Mutating a nanobody against a LuxR family regulator

The starting design was a 113-residue nanobody (VHH) modelled against a largely helical patch of a LuxR family transcriptional regulator from Pseudomonas endophytica. All structures and effects on binding described here were computed, and none was measured in an experiment.

Target sequence: MHQPQSVTSGQSTRRTKQIQNSEISVSAIKLTPKEKEVLAWGAMGKTSWEIALILKCTESGVNFHFGNIRHKFGVSSRASALIKATALGLVTPY

Starting nanobody: DVQLQASGGGSVQAGGSLRLSCVASQNISSIDLLGWYRQVPGSQRERVALIYKDSTMYAGSVEGRFTISRDNAKNSIYLQMNNLKPEDSAVYYCRASDRRSYWGQGTQVTVSS

The two are predicted to dock like this:
């Protein structure tokens, strides 16, 4: 289940109240479609080996995508990336 | 919660075969990801085999010798192990995973040379 992304970021169009609907990844964080898939499965507790089977790709490829996600989120671990993604409403872990 | 009961372990000579079974306490037909892992004392639990829908994947050390399967009517997961080697000796754990992860209690496999 995906949850809303809400961020108070810039100033440029603050019309005061409608800013709660902003997308966090609009200007600073852009995930590729594969990165979004990998992140979503990781948030459901799947390992890279399991995600490789689910997405029909290599485990090395999955790990590469998690590395890019960590870099884009500015974190050093997969666990921190998942926590930040949850806080940003990009994933809903169970 | 789902409980998984693994069985079918035992002692066998190298080159032999065993079939492990894992029966779930609840219906698992909607759980797409199932697997087997194994662990020797003092080591991390290591991957053995996965099945996701109709696709399978194996650790390189067991590929060609082990086969994972599922039988939704019997609510069961299987691991057929052929041409067993002493390094296959371990406690084998079944795994089922959807939004949560469930593990069996393990069944011991001992392969003597």
């Amino acid at each position: 289940m995906h949850q809303p992304q809400s961020v108070t970021s810039g100033q440029s169009t603050r019309r005061t109240k409608q800013i709660q609907n902003s997308e966090i990844s609009v200007s600073a964080i852009k995930l590729t479609p594969k990165e979004k898939e990998v992140l979503a499965w990781g948030a459901m507790g799947k390992t890279s080996w399991e995600i490789a089977l689910i997405l029909k790709c290599t485990e090395s490829g999955v790990n590469f995508h998690f590395g890019n996600i960590r870099h884009k989120f500015g974190v050093s671990s997969r666990a921190s990336a998942l926590i930040k993604a949850t806080a940003l409403g990009l994933v809903t872990p169970y | 919660d789902v409980q998984l009961q693994a069985s079918g372990g035992g002692s066998v000579q190298a080159g032999g075969s065993l079939r492990l079974s894992c029966v779930a306490s609840q219906n698992i037909s909607s759980i797409d990801l199932l697997g087997w892992y194994r662990q020797v004392p003092g080591s991390q639990r290591e991957r053995v085999a996965l099945i996701y829908k109709d696709s399978t994947m194996y650790a390189g050390s067991v590929e060609g010798r082990f086969t994972i399967s599922r039988d939704n009517a019997k609510n069961s997961i299987y691991l057929q192990m052929n041409n067993l080697k002493p390094e296959d000796s371990a406690v084998y754990y079944c795994r089922a995973s959807d939004r949560r992860s469930y593990w069996g209690q393990g069944t011991q496999v001992t392969v003597s040379s």

Residues are numbered sequentially along each chain, not by an antibody scheme. The binder's Leu50, in CDR2, lay against Trp49, Glu50 and Leu53 of a target helix. Framework residues Tyr37 and Arg47 also met target Trp49, while CDR2 residues Tyr52 and Met57 helped cover target Leu53. Salt bridges joined binder Arg47 to target Glu59 and binder Arg95 to target Glu50, and CDR3 hydrogen-bonded to the target's loop residue Lys46. Each variant was made from, and compared with, the best design so far, called the working design.

1. L50E/A59G, both in CDR2, was predicted to destabilize the complex greatly. Leu50 had rested on target Trp49, Glu50 and Leu53, whereas Ala59 only grazed Trp49. The variant could not be placed reliably, plausibly because a carboxylate suited neither the hydrophobic surface nor the target's nearby glutamate.

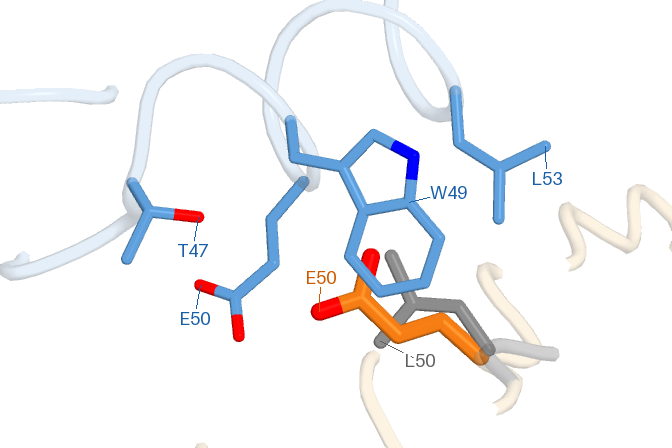
L50E is laid onto the earlier pose, with the old side chain gray, the new one orange, and target Thr47, Trp49, Glu50 and Leu53 blue. Dashes in these pictures mark polar contacts in a single prediction; only those that persist from model to model count as bonds in the text.

2. For L50K/T56M, the prediction was a large destabilization. No dependable binding arrangement emerged. Thr56 in CDR2 had made only marginal contact with target Leu53, so losing the leucine was the likelier cause, even with a replacement opposite in charge to target Glu50.

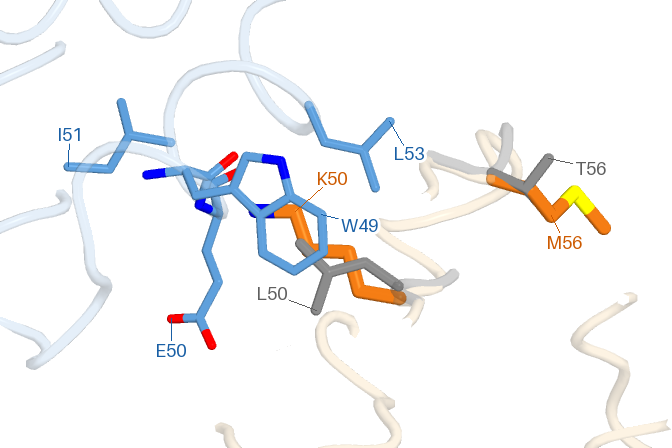
L50K/T56M is laid onto the earlier pose beside target Trp49, Glu50, Ile51 and Leu53.

3. L33I/R95K was predicted to stabilize the complex and became the working design. In CDR1, Ile33 kept leucine's contacts with target Lys46 and Glu50 and also reached Ile54. In CDR3, Lys95 preserved the salt bridge to target Glu50 without arginine's packing. Binder Asp32 now lay against target Trp41 and Lys46 and formed a salt bridge with the latter. These gains apparently outweighed two lost hydrogen bonds, from binder Tyr37 to target Glu50 and from binder Ser97 to target Lys46, though neither mutation could be credited alone.

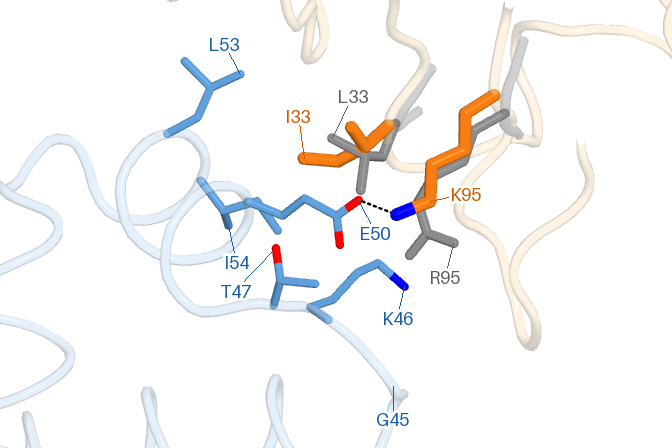
L33I/R95K is shown with target residues including Lys46, Glu50 and Ile54.

4. L50Q/R99D strongly destabilized the predicted complex. It removed both the central leucine and the CDR3 arginine that had leaned on target Tyr94, and the binder's position became uncertain. Glutamine is neutral, which hinted that polarity alone might be unwelcome at position 50.

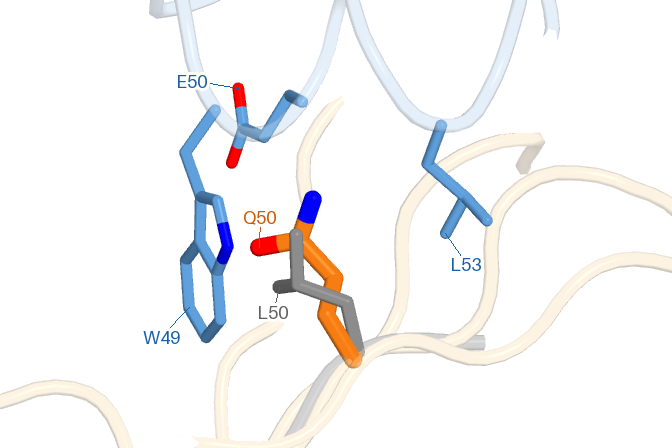
L50Q is superimposed on the earlier pose near target Trp49, Glu50 and Leu53.

5. A59L/R100K was predicted to destabilize the complex. Ala59 had brushed target Trp49, but Leu59 made no consistent contact, and neither arginine nor lysine did so at CDR3 position 100. The contacts did not explain the loss.

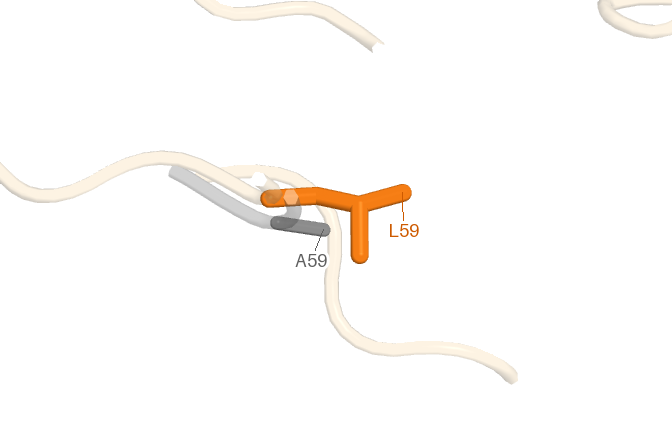
A59L is shown with no target residue close enough to be drawn.

6. I33L/M57R left predicted stability about the same. Met57 had lain across target Trp49, Ala52 and Leu53. Arginine gave up the tryptophan but donated hydrogen bonds to the backbone of target Ala52 and Cys57. Leu33 lost touch with target Ile54, and binder Asp32 lost its contacts, while Tyr37 regained its hydrogen bond. Gains and losses may have cancelled, and the working design was retained.

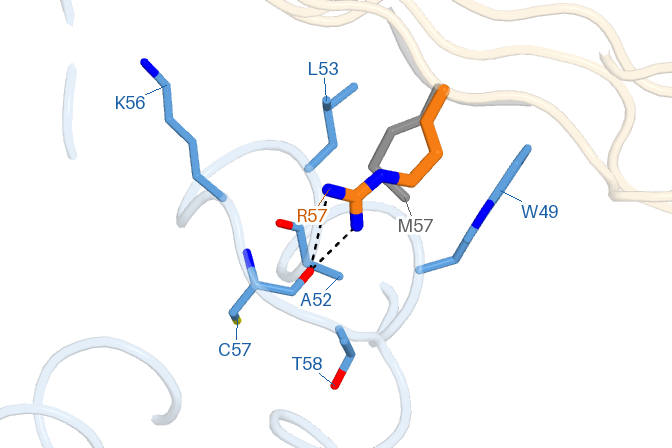
M57R is shown near target Trp49, Ala52, Leu53 and Cys57, with the old binder laid onto the new pose.

7. With I33L/M57K, the complex was predicted to be about as stable as before. Lys57 lay on target Trp49 and Leu53, its aliphatic stem presumably standing in for methionine. The contact with target Ile54 and those of binder Asp32 again disappeared, while binder Tyr37 and Ser97 recovered their original hydrogen bonds. Neither mutation was kept.

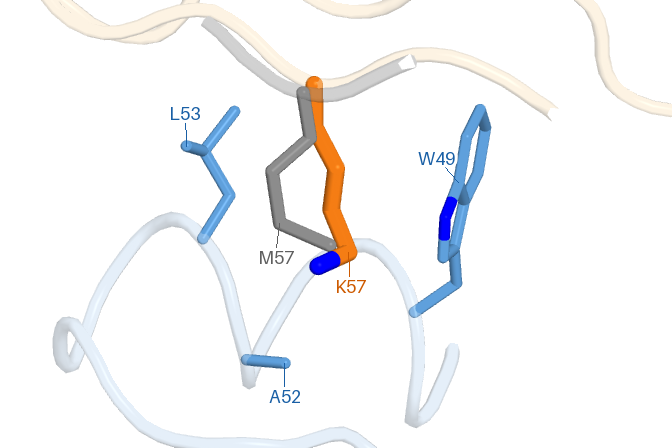
M57K is shown with target Trp49, Ala52 and Leu53.

8. M57V/S97Y was predicted to destabilize the complex severely. No trustworthy pose was available to show why. Valine may have been too short to replace methionine's packing, or tyrosine too bulky for a site where Ser97 had hydrogen-bonded to target Glu50.

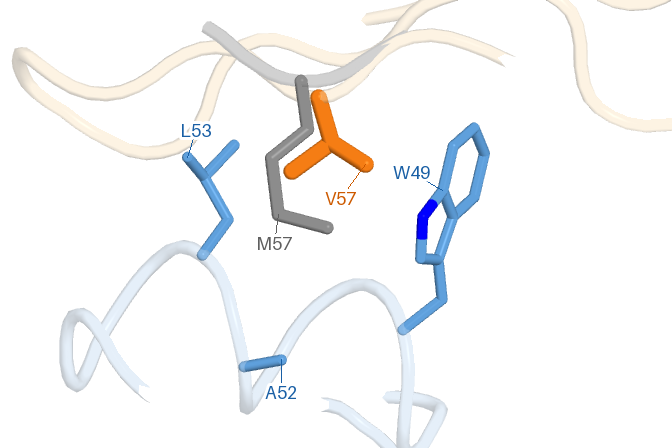
M57V is placed on the earlier pose beside target Trp49, Ala52 and Leu53.

9. M57R/D98S stabilized the modelled complex and was carried forward. Arg57 kept methionine's contacts with target Ala52 and Leu53, exchanging Trp49 for a hydrogen bond to the backbone of target Cys57. Ser98 in CDR3 retained aspartate's backbone hydrogen bond to target Lys46. Unlike variant 6, this one preserved binder Ile33 and the Asp32 salt bridge, which may explain the difference, although D98S could also have contributed.

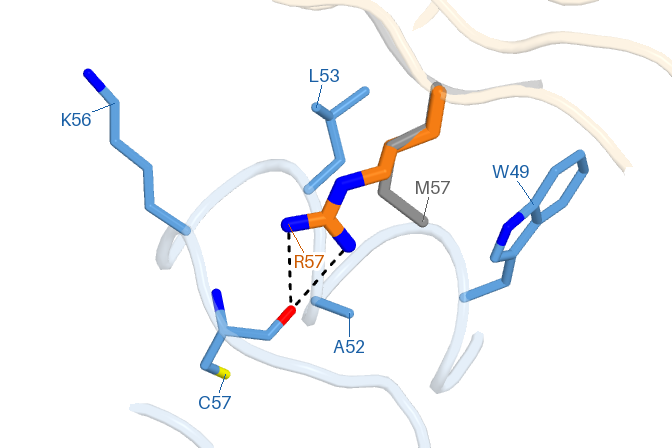
M57R is shown among target Trp49, Ala52, Leu53, Lys56 and Cys57.

10. T56Y/R57I brought a large predicted destabilization. Ile57 settled against target Trp49 and Leu53, but its hydrocarbon side chain could not hydrogen-bond to the target backbone. Tyr56 found no lasting contact where threonine had skimmed target Leu53. Either mutation could have been responsible.

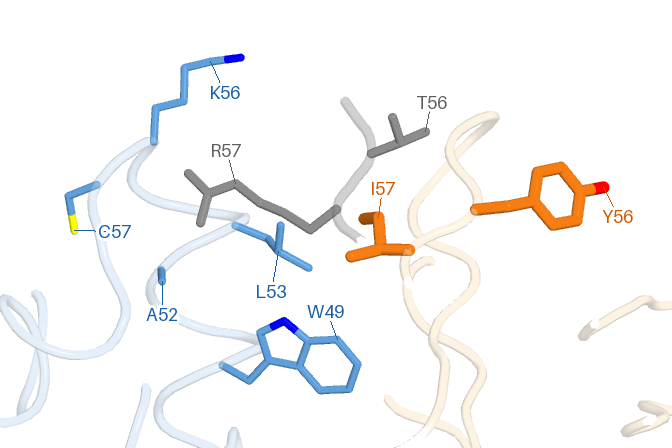
T56Y/R57I is shown with target Trp49, Ala52, Leu53, Lys56 and Cys57.

11. Y52F/S97A was expected to destabilize the complex greatly. Each mutation deleted a hydroxyl group. Phe52 covered target Leu53 and Ile54 as tyrosine had, whereas Ala97 lost the hydrogen bond to target Glu50 and scarcely reached the surface. This pointed toward the serine hydroxyl, without excluding a role for the tyrosine's.

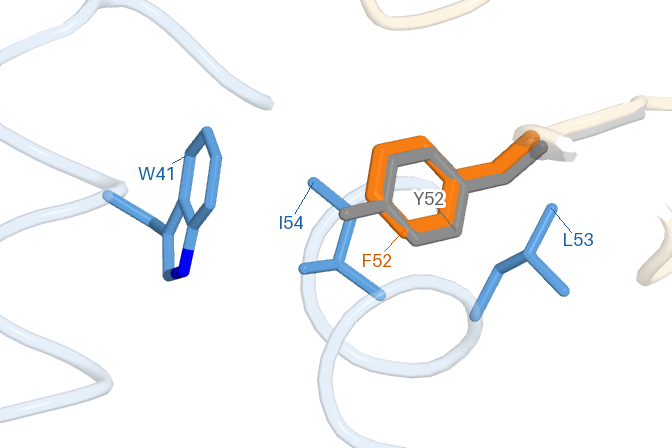
Y52F is shown with target Trp41, Leu53 and Ile54.

12. I51V/S98Y made little difference to predicted stability and was not adopted. At CDR2 position 51, both side chains merely grazed target Leu53. Tyr98 lost the backbone hydrogen bond to target Lys46, suggesting that this bond was dispensable.

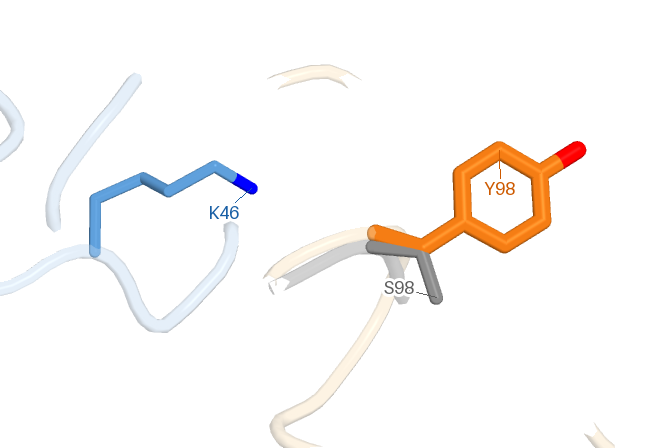
S98Y is shown beside target Lys46.

13. I33F/S97I sharply destabilized the computed complex. Phe33 added target Lys46 to its contacts with Glu50 and Ile54, and Ile97 also pressed on that lysine. However, position 97 no longer hydrogen-bonded to target Glu50, and binder Asp32 lost its salt bridge. Hydrophobic bulk seemed a poor substitute for polar partners around these charged residues.

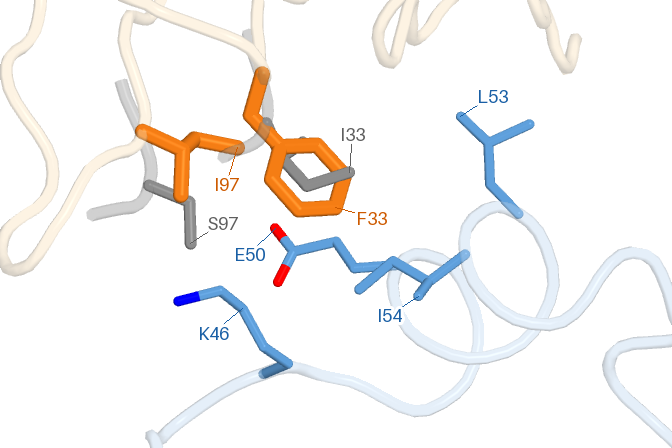
I33F/S97I is shown with target Lys46, Glu50, Leu53 and Ile54.

14. I33V/Y58N was predicted to stabilize the complex, giving a new working design. Valine, β-branched like isoleucine but smaller, still met target Glu50 and Ile54. Asn58 in CDR2 was as peripheral to target Trp49 as tyrosine had been. The unchanged contacts left the gain unexplained.

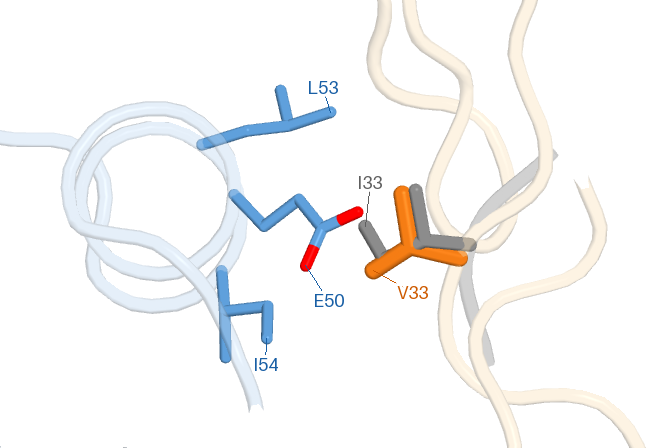
I33V is shown with target Glu50, Leu53 and Ile54.

15. After R57L/S98G, predicted stability was essentially unchanged, and the working design stood. Leu57 lost arginine's contacts with target Ala52 and Cys57 but gained Trp49, perhaps an even trade. Gly98 kept the hydrogen bond to target Lys46, which required only backbone, although binder Ser97 no longer rested on that lysine.

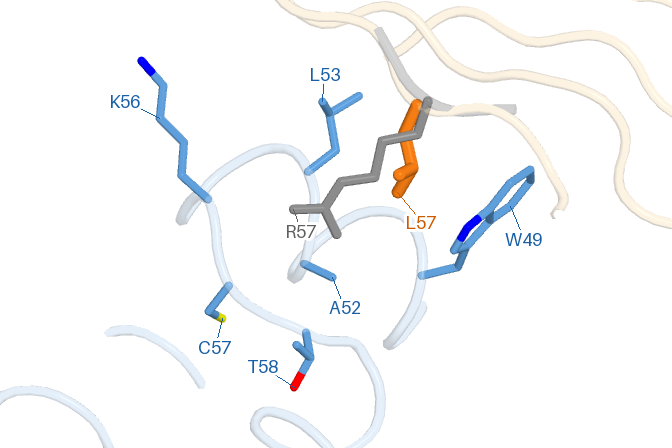
R57L is shown with target residues including Trp49, Ala52, Leu53 and Cys57.

16. L50F/R57N was predicted to destabilize the complex by a wide margin. The binder had no well-defined placement. Phenylalanine, though hydrophobic, may have fitted poorly in leucine's site, and asparagine probably lacked arginine's reach to the target backbone.

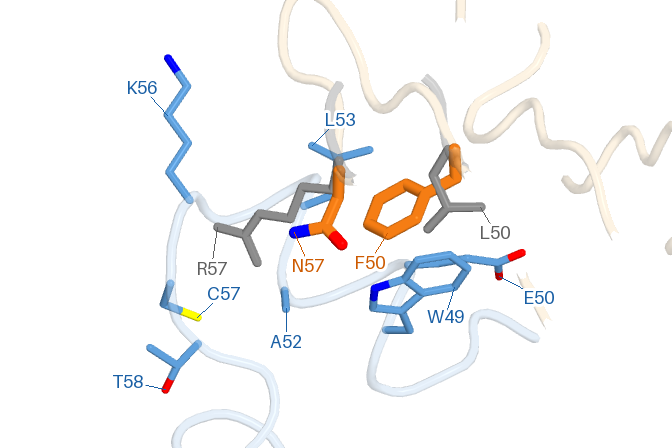
L50F/R57N is laid onto the earlier pose near target Trp49, Glu50, Leu53 and Cys57.

Variant 14 was the best design overall, carrying L33V/M57R/Y58N/R95K/D98S relative to the start. Its interface was confidently modelled, and its complex was predicted to be far more stable than the original.

Final nanobody: DVQLQASGGGSVQAGGSLRLSCVASQNISSIDVLGWYRQVPGSQRERVALIYKDSTRNAGSVEGRFTISRDNAKNSIYLQMNNLKPEDSAVYYCKASSRRSYWGQGTQVTVSS

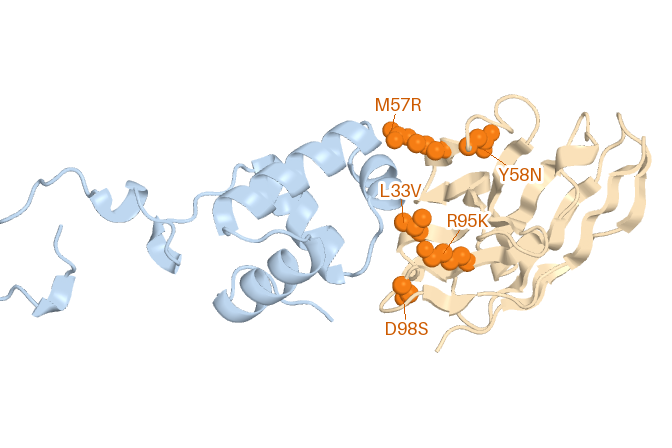
The whole final complex is shown with the target pale blue, the binder pale orange, and side chains that differ from the start as orange spheres.

The predictions favored a binder that covered the target's Trp49, Leu53 and Ile54 while pairing with the surrounding charges. Binder Leu50 appeared central to that cover, supported by Tyr37, Arg47, Tyr52 and a β-branched valine or isoleucine at 33. Around it, binder Asp32 paired with target Lys46, Arg47 with target Glu59, and Lys95 and Ser97 with target Glu50. Binder position 57 suited a side chain able to lie along target Leu53: arginine also reached the target backbone, but methionine, lysine and leucine were accommodated. Position 98 tolerated very different residues. The predictions argued most strongly against replacing Leu50 with a charged, polar or aromatic residue, or exchanging the small hydrogen-bonding Ser97 for a nonpolar or bulky one. Every such variant was predicted to be much less stable in complex, although each also carried a second mutation.